The target is quinol monooxygenase YgiN from Actinomycetota.

Target sequence: MHVMIRSKVGAEHVERSLELLREVYAELDRVRPERLRYASYQLDDKVTFVAFAEMDGPEVLRPLEAFQRYRAALDEFCEDPPELTMLDEVGSYGFR

Starting nanobody, numbered sequentially along the chain: DVQLVESGGGLVQPGGSLRLSCAASESISSSGLMAWYRQGPGEQRELVAVISGNGIPSYADSVKGRFTISRDNAKNMVYLLMSNLRPEDTAVYYCNRLWGGPWGQGTQVTVSS

Predicted starting complex, target first:
Amino acid sequence: MHVMIRSKVGAEHVERSLELLREVYAELDRVRPERLRYASYQLDDKVTFVAFAEMDGPEVLRPLEAFQRYRAALDEFCEDPPELTMLDEVGSYGFR
Amino acid sequence: DVQLVESGGGLVQPGGSLRLSCAASESISSSGLMAWYRQGPGEQRELVAVISGNGIPSYADSVKGRFTISRDNAKNMVYLLMSNLRPEDTAVYYCNRLWGGPWGQGTQVTVSS
């Protein structure tokens, strides 16, 4: 399945959000879960983060401790609630 | 940890409707994504519907137009209104935070003539 997640954090939480995301990617580099593609982007307003994920199901993310810390932190950091949109892939090129 | 209790399942004929309820043991954060999942016989648990803290839903293609997710943050409730049910909707339905938390017992939905 393919999903897009959009999160907008309070400005005072941006640095901590980035630190938590770096921990997520360090965990992903170490664990290398199969059949997960995950990319995170910070928008130019600095407070909005967009992530794209491709995975077989939601269970691939549940055992990832750094991801769970990041997800839990977003429950407190976001000014607007995070939004998830389930996507239909039309195509991709060069995107990993 | 928030404990979640699912209810409202049952036996229903094809084309029928059910409303599932999910009661949380403590306040659900308005910024938290909540979800309904289902697990059919011999299958992996799959994501069915997601709702943001401010009520923005998203659905799997298999249920679009038939299912409606909603939430009532004041009551710590999440709902799944299922209509035009089909035999392939037969599953145990679970409510949870989108990517975490322990699973409840779920509620069985059986669609059979």

Every structure and outcome here is a computed prediction, and none is a laboratory measurement.

How does binding shift with S52→T/I56→M, at two binder CDR2 residues that rest against the target's E83?

Result: Predicted binding shifts downward. The design has no reliable pose, so contacts cannot explain why, and the starting sequence remains the parent.

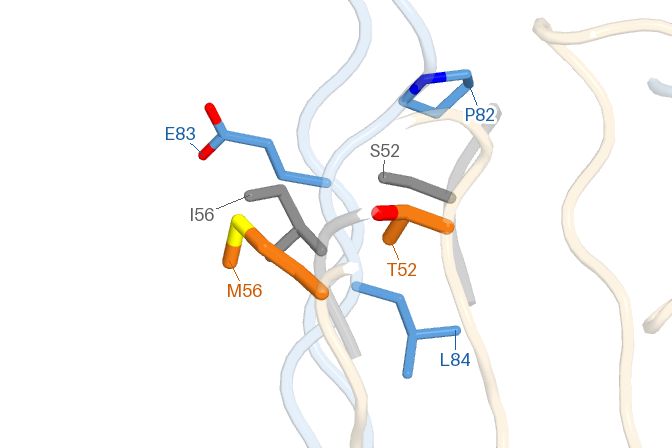
S52→T/I56→M beside target P82, E83 and L84, with old side chains gray, new ones orange and target residues blue. In every panel, a dashed line is a polar contact in that particular model; the text follows the consensus of the predictions, so the two can differ.

The binder's G53 grazes target P81, S58 hydrogen-bonds to the backbone of target M86, and L98 lies against target L84. How does G53→M/S58→R/L98→V affect the favourability of binding?

Result: It is predicted to go down. M53 meets target E83, V98 meets target P58, and R58 forms a salt bridge with target D88. But the backbone bond is gone and the pose shifts, pulling binder L33 off target P82 and E83. The new bridge probably cannot repay those losses.

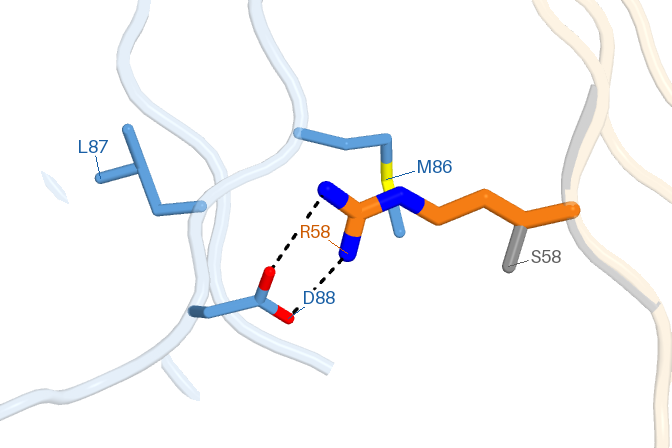
S58→R near target M86, L87 and D88, with the old binder laid onto the new pose.

Binder S31 in CDR1 and G101 in CDR3 make backbone-mediated hydrogen bonds to target D75 and R62, respectively. What does S31→L/G101→Y do to complex formation?

Result: It is predicted to be disfavoured. L31 finds no steady partner. Y101 leans on target R62, but binder residues 99 to 101 all lose their backbone bonds, suggesting that the ring disturbs the loop.

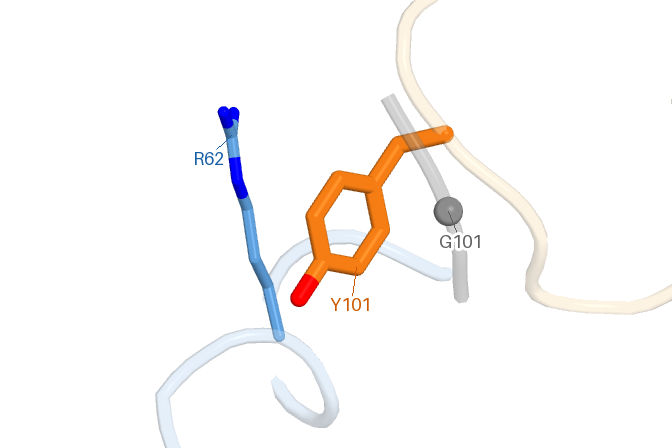
G101→Y beside target R62.

Does S31→K/L33→I affect binding, given that binder S31 bonds to target D75 and L33 covers target P82, E83 and L84?

Result: It seems to: predicted binding improves, and this design becomes the parent. K31 lies along target D75 and P81 and hydrogen-bonds to the backbone of target C78, while I33 keeps target P82 and E83. Lysine's long, amine-tipped chain may suit this acidic edge, though either change could be responsible.

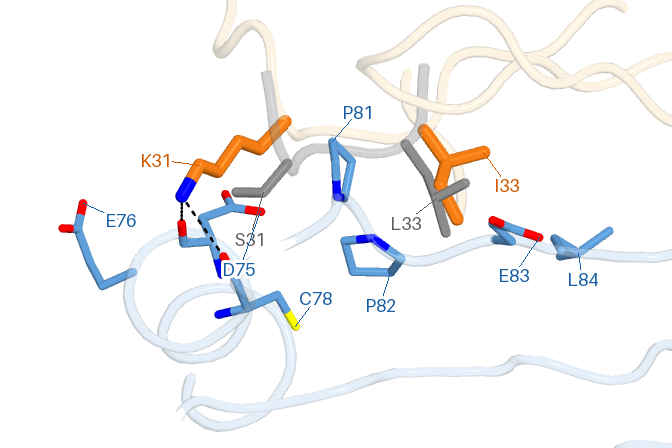
S31→K/L33→I among target D75, C78 and P81 to L84.

Binder Y59 only brushes target M86, as G100 does target R62. Does Y59→I/G100→D improve or worsen binding?

Result: It worsens predicted binding. I59 remains marginal, and D100 approaches target R62 and R71 without forming a salt bridge. The contacts leave the decline unexplained.

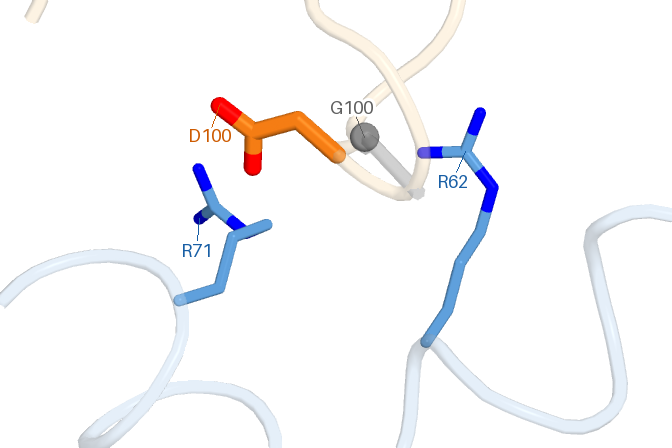
G100→D near target R62 and R71.

Which way does binding move with K31→I/N54→H, when binder K31 holds target D75, C78 and P81, and N54 also touches P81?

Result: It is predicted to fall sharply. H54 adds contact with target D80, but I31 scarcely reaches target D75, and binder R97 ends up near the like-charged target R71. Isoleucine's side chain cannot hydrogen-bond, which may account for part of the loss.

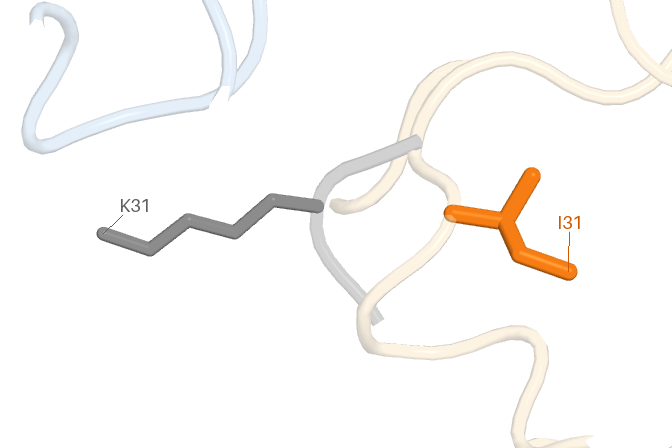
K31→I, with the old binder laid onto the new pose and no target residue close enough to draw.

Binder S52 sits against target E83, and L98 against target L84. How favourable is binding after S52→M/L98→Y?

Result: Much less favourable, the prediction says, and no dependable pose emerges. Both side chains grow, so crowding along the target strand is one possibility.

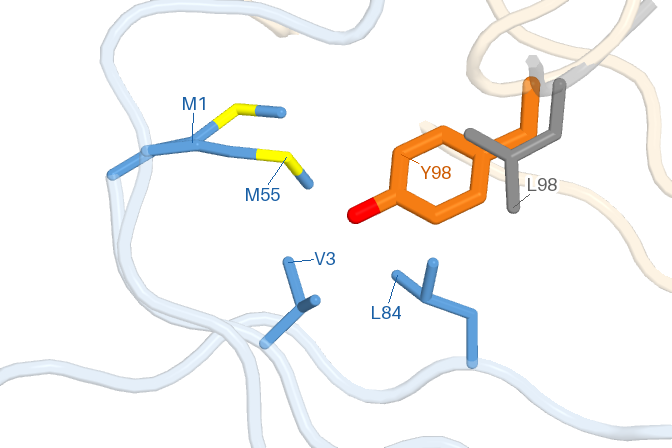
L98→Y near target M1, V3, M55 and L84, with the variant laid onto the parent's pose.

What happens to complex formation with V50→L/G100→H, where binder V50 contacts target L84 and G100 skims target R62?

Result: It is predicted to be strongly disfavoured. L50 keeps the same partner, and H100 only grazes target Q68. Elsewhere, binder K31 lets go of target C78 and P81, and R97 nears target R71. The extra bulk may unsettle the fit without adding grip.

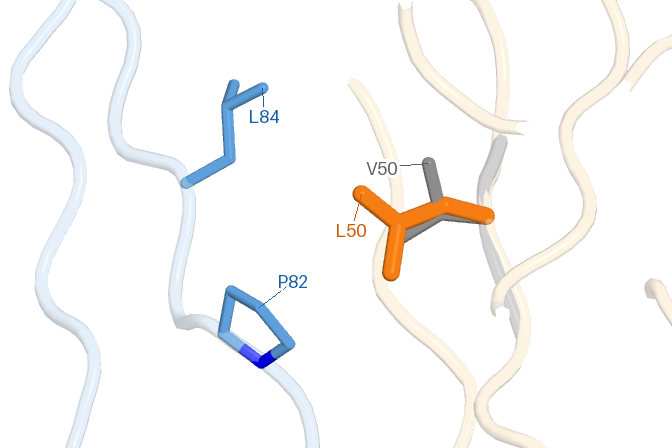
V50→L beside target P82 and L84, with the old binder laid onto the new pose.

In the binder's CDR3, L98 touches target L84 and G100 skims target R62. Between them, W99 spans target M55, P58, L61, F67 and R71, with a backbone bond to target Q68. Does L98→S/W99→H/G100→P alter binding?

Result: It appears to: predicted binding strengthens, making this the new parent. S98 hydrogen-bonds to target R71, H99 rests on target F67, Q68 and R71, and P100 covers target P58, L61 and R62. Binder R97 gains a bond to target Q68 and I33 reaches target L84, although K31 loses its hold on target C78 and P81.

The three changes seem to divide the work. Proline takes over part of tryptophan's hydrophobic patch and may stiffen the loop, while the polar residues suit the helix's glutamine and arginine.

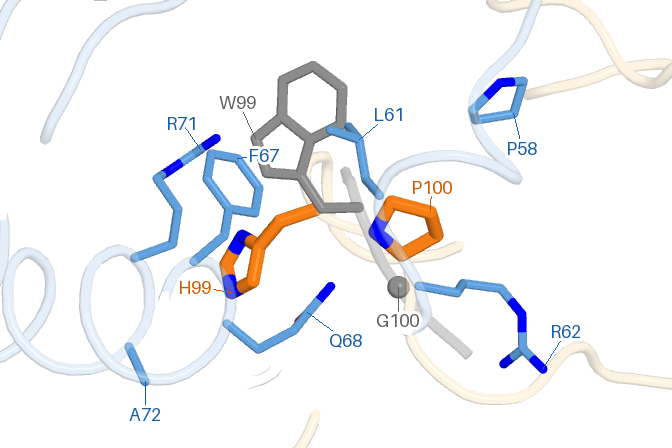
W99→H/G100→P against target P58, L61, R62, F67, Q68 and R71.

Is binding better or worse with S30→D/S52→T/H99→D? Binder S30 has no steady partner, S52 brushes target P82 and E83, and H99 lies on target F67, Q68 and R71.

Result: It is predicted to be far worse, with no trustworthy pose. Removing the ring at 99 and adding negative charge near target D75 are plausible costs, but the changes cannot be separated.

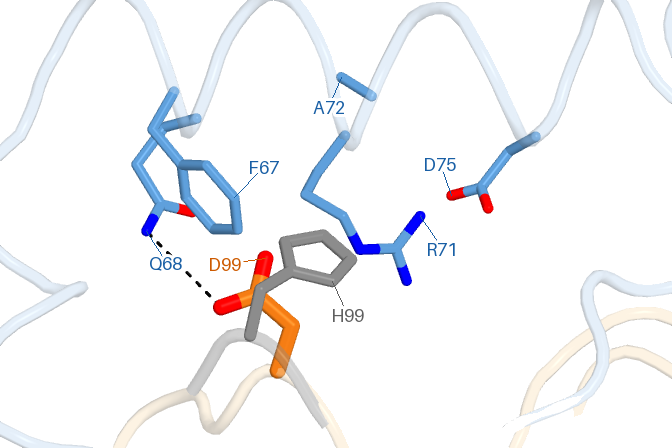
H99→D near target F67, Q68, R71 and D75.

Binder N54 touches target P81, and the backbone of G101 bonds to target R62. How does N54→D/G101→D shift binding?

Result: Steeply downward in the prediction, which settles on no clear pose. D54 may be repelled by target D80, and position 101 may need glycine's flexibility.

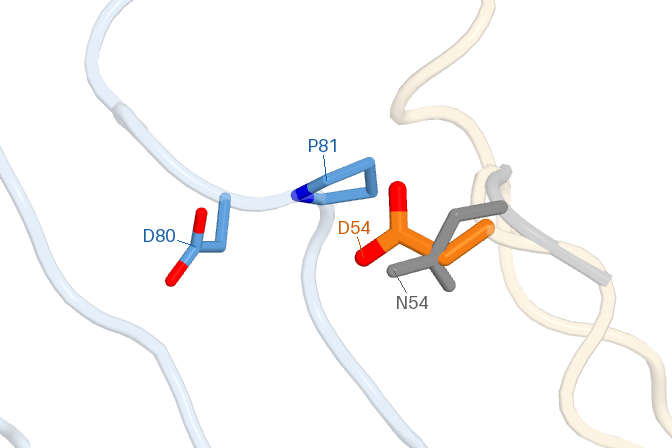
N54→D near target D80 and P81, with the variant laid onto the parent's pose.

How does the favourability of binding respond to H99→F/P100→G, when binder H99 contacts target F67, Q68 and R71, and P100 contacts target P58, L61 and R62?

Result: It is expected to go down. F99 reaches a broad hydrophobic patch, including target M1, M55, P58, L61, F67 and L84, but G100 makes only glancing contact. Binder R97 and S98 lose their hydrogen bonds, and R97 nears target R71. Wider packing apparently does not replace the polar arrangement.

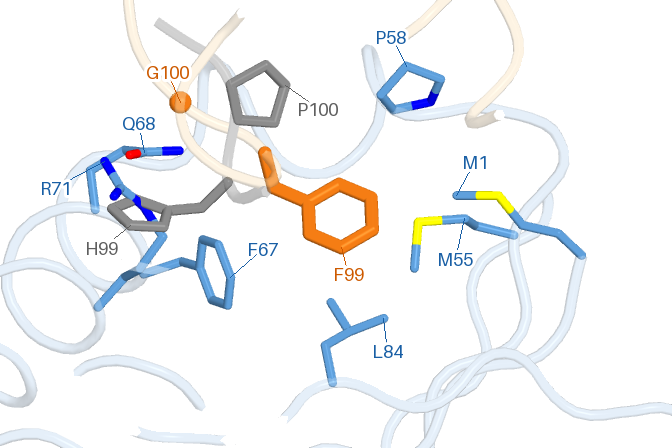
H99→F/P100→G among target M55, P58, F67, Q68, R71 and L84.

Binder K31 now just grazes target P81, while I33 covers target P82 to L84. How does complex formation fare with K31→R/I33→V?

Result: It is predicted to be heavily disfavoured, and no pose is convincing. Both changes look conservative, yet valine may underfill the strand contact, or arginine's broad tip may fit poorly.

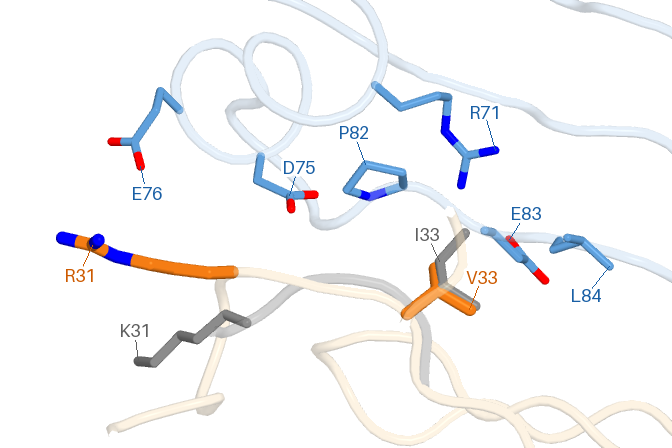
K31→R/I33→V near target D75, E76 and P82 to L84, with the variant laid onto the parent's pose.

Does G53→D/H99→K matter, with binder G53 at the edge of target P81 and H99 against target F67, Q68 and R71?

Result: It seems to: predicted binding weakens greatly, leaving no reliable pose. Each new charge could meet its like, D53 near target E83 and K99 near target R71.

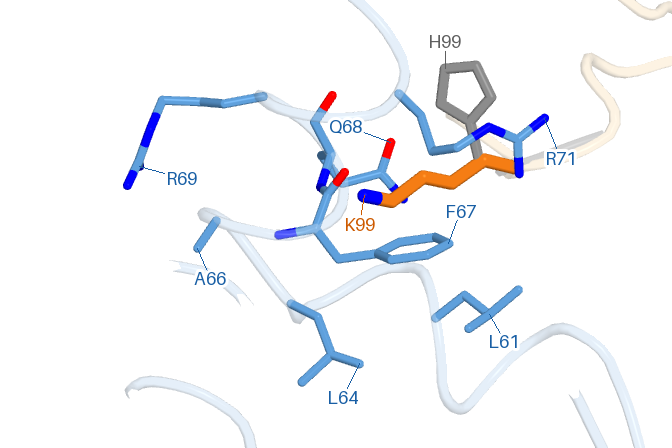
H99→K near target L61, F67, Q68, R69 and R71, with the variant laid onto the parent's pose.

Binder I56 rests on target E83, S58 touches target T85 and bonds to the backbone of target M86, and Y59 brushes that methionine. Does I56→A/S58→A/Y59→R help or hurt binding?

Result: It hurts badly in the prediction, and the pose is uncertain. The alanines remove a branched side chain and a hydroxyl, probably loosening CDR2 from the strand.

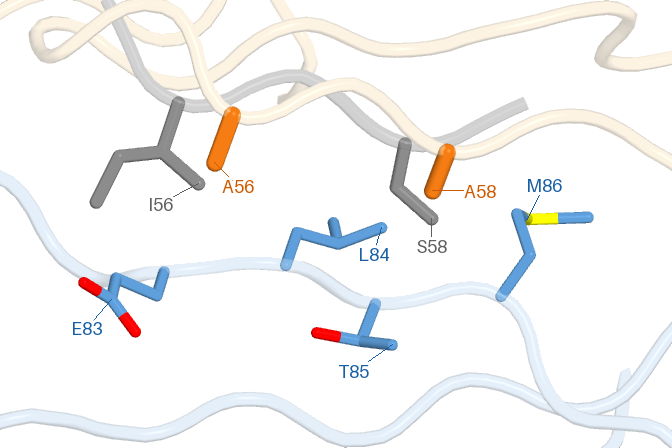
I56→A/S58→A along target E83 to M86.

Where does I33→L/H99→F/P100→G move binding? Binder I33 covers target P82 to L84, while H99 and P100 share the helical surface from target P58 to R71.

Result: Predicted binding moves downward. L33 keeps the same partners and F99 again packs widely, but the hydrogen bonds from binder R97 and S98 vanish as before. Restoring leucine does not rescue these CDR3 changes.

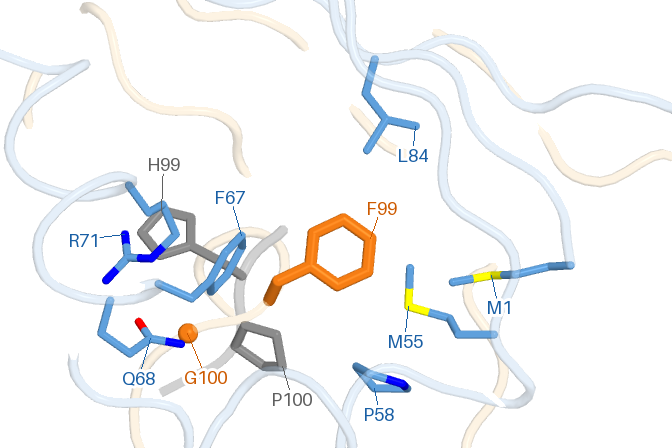
H99→F/P100→G near target M1, M55, P58, F67, Q68 and R71.

Binder Y59 skims target M86, while G101 bonds through its backbone to target R62, which P102 also grazes. What does Y59→K/G101→S/P102→L do to the favourability of binding?

Result: It is predicted to drop a long way, with no credible pose to inspect. Replacing neighbouring glycine and proline residues may reshape the end of CDR3.

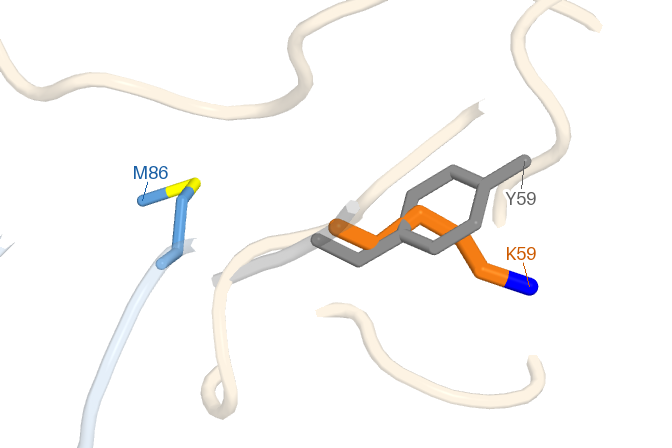
Y59→K near target M86, with the variant laid onto the parent's pose.

How is complex formation affected by S52→N/Y59→F/G101→Y, when binder S52 brushes target P82 and E83, Y59 brushes target M86, and G101 bonds to target R62?

Result: It is predicted to be strongly disfavoured. N52 gains a hydrogen bond to the backbone of target L84, binder N54 bonds to target E83, and K31 regains target C78. F59 stays marginal. However, Y101 has no steady contact, and binder I33 and I56 both leave target E83. Those losses seem to outweigh the new bonds.

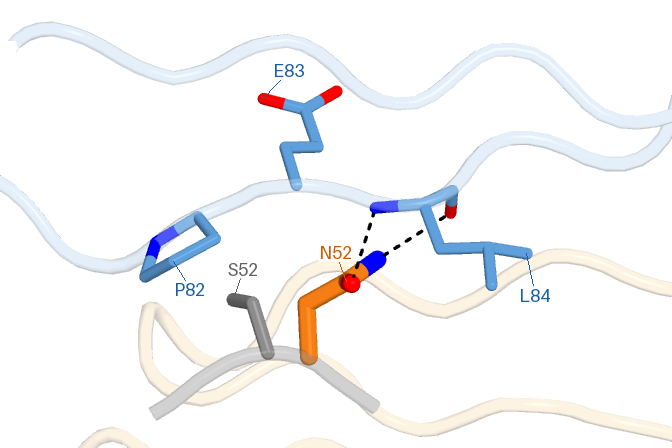
S52→N beside target P82, E83 and L84.

The best design overall carries S31→K/L33→I/L98→S/W99→H/G100→P. Its predicted binding is far better than the start's, with moderate confidence in the modelled interface.

Final sequence: DVQLVESGGGLVQPGGSLRLSCAASESISSKGIMAWYRQGPGEQRELVAVISGNGIPSYADSVKGRFTISRDNAKNMVYLLMSNLRPEDTAVYYCNRSHPGPWGQGTQVTVSS

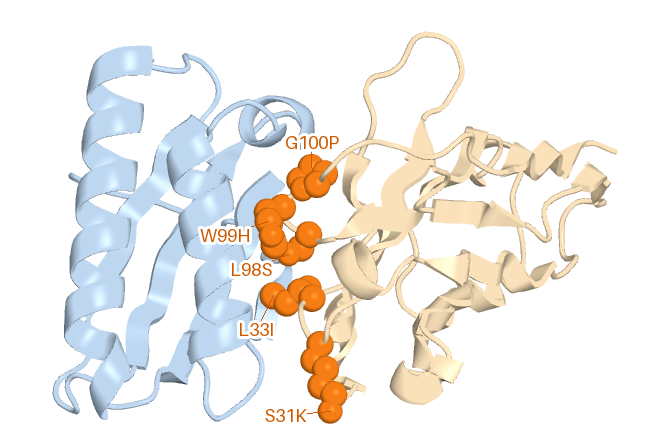
The whole final complex, with the target pale blue, the binder pale orange and the changed side chains as orange spheres.

So what does this target want? The predictions favour a binder that holds two surfaces, though changes always came in groups and individual preferences remain inferences.

Along target P81 to M86, they favour aliphatic side chains at binder I33, L47, V50 and I56, a small S52, a neutral N54, and S58's hydroxyl for the target backbone. K31 belongs to the best design, although its contacts fade there.

On the target's helices, they favour hydrogen bonds from binder R97 and S98 to target Q68 and R71, a compact polar ring at H99, and P100 against target P58, L61 and R62. Binder G101 bonds to target R62 through its backbone, while framework R45 and W103 engage target E59.

The predictions argue against replacing binder G101, enlarging S52, adding aspartates to the loops, putting a charge at 99, or trading CDR3's hydrogen bonds for broader hydrophobic contact.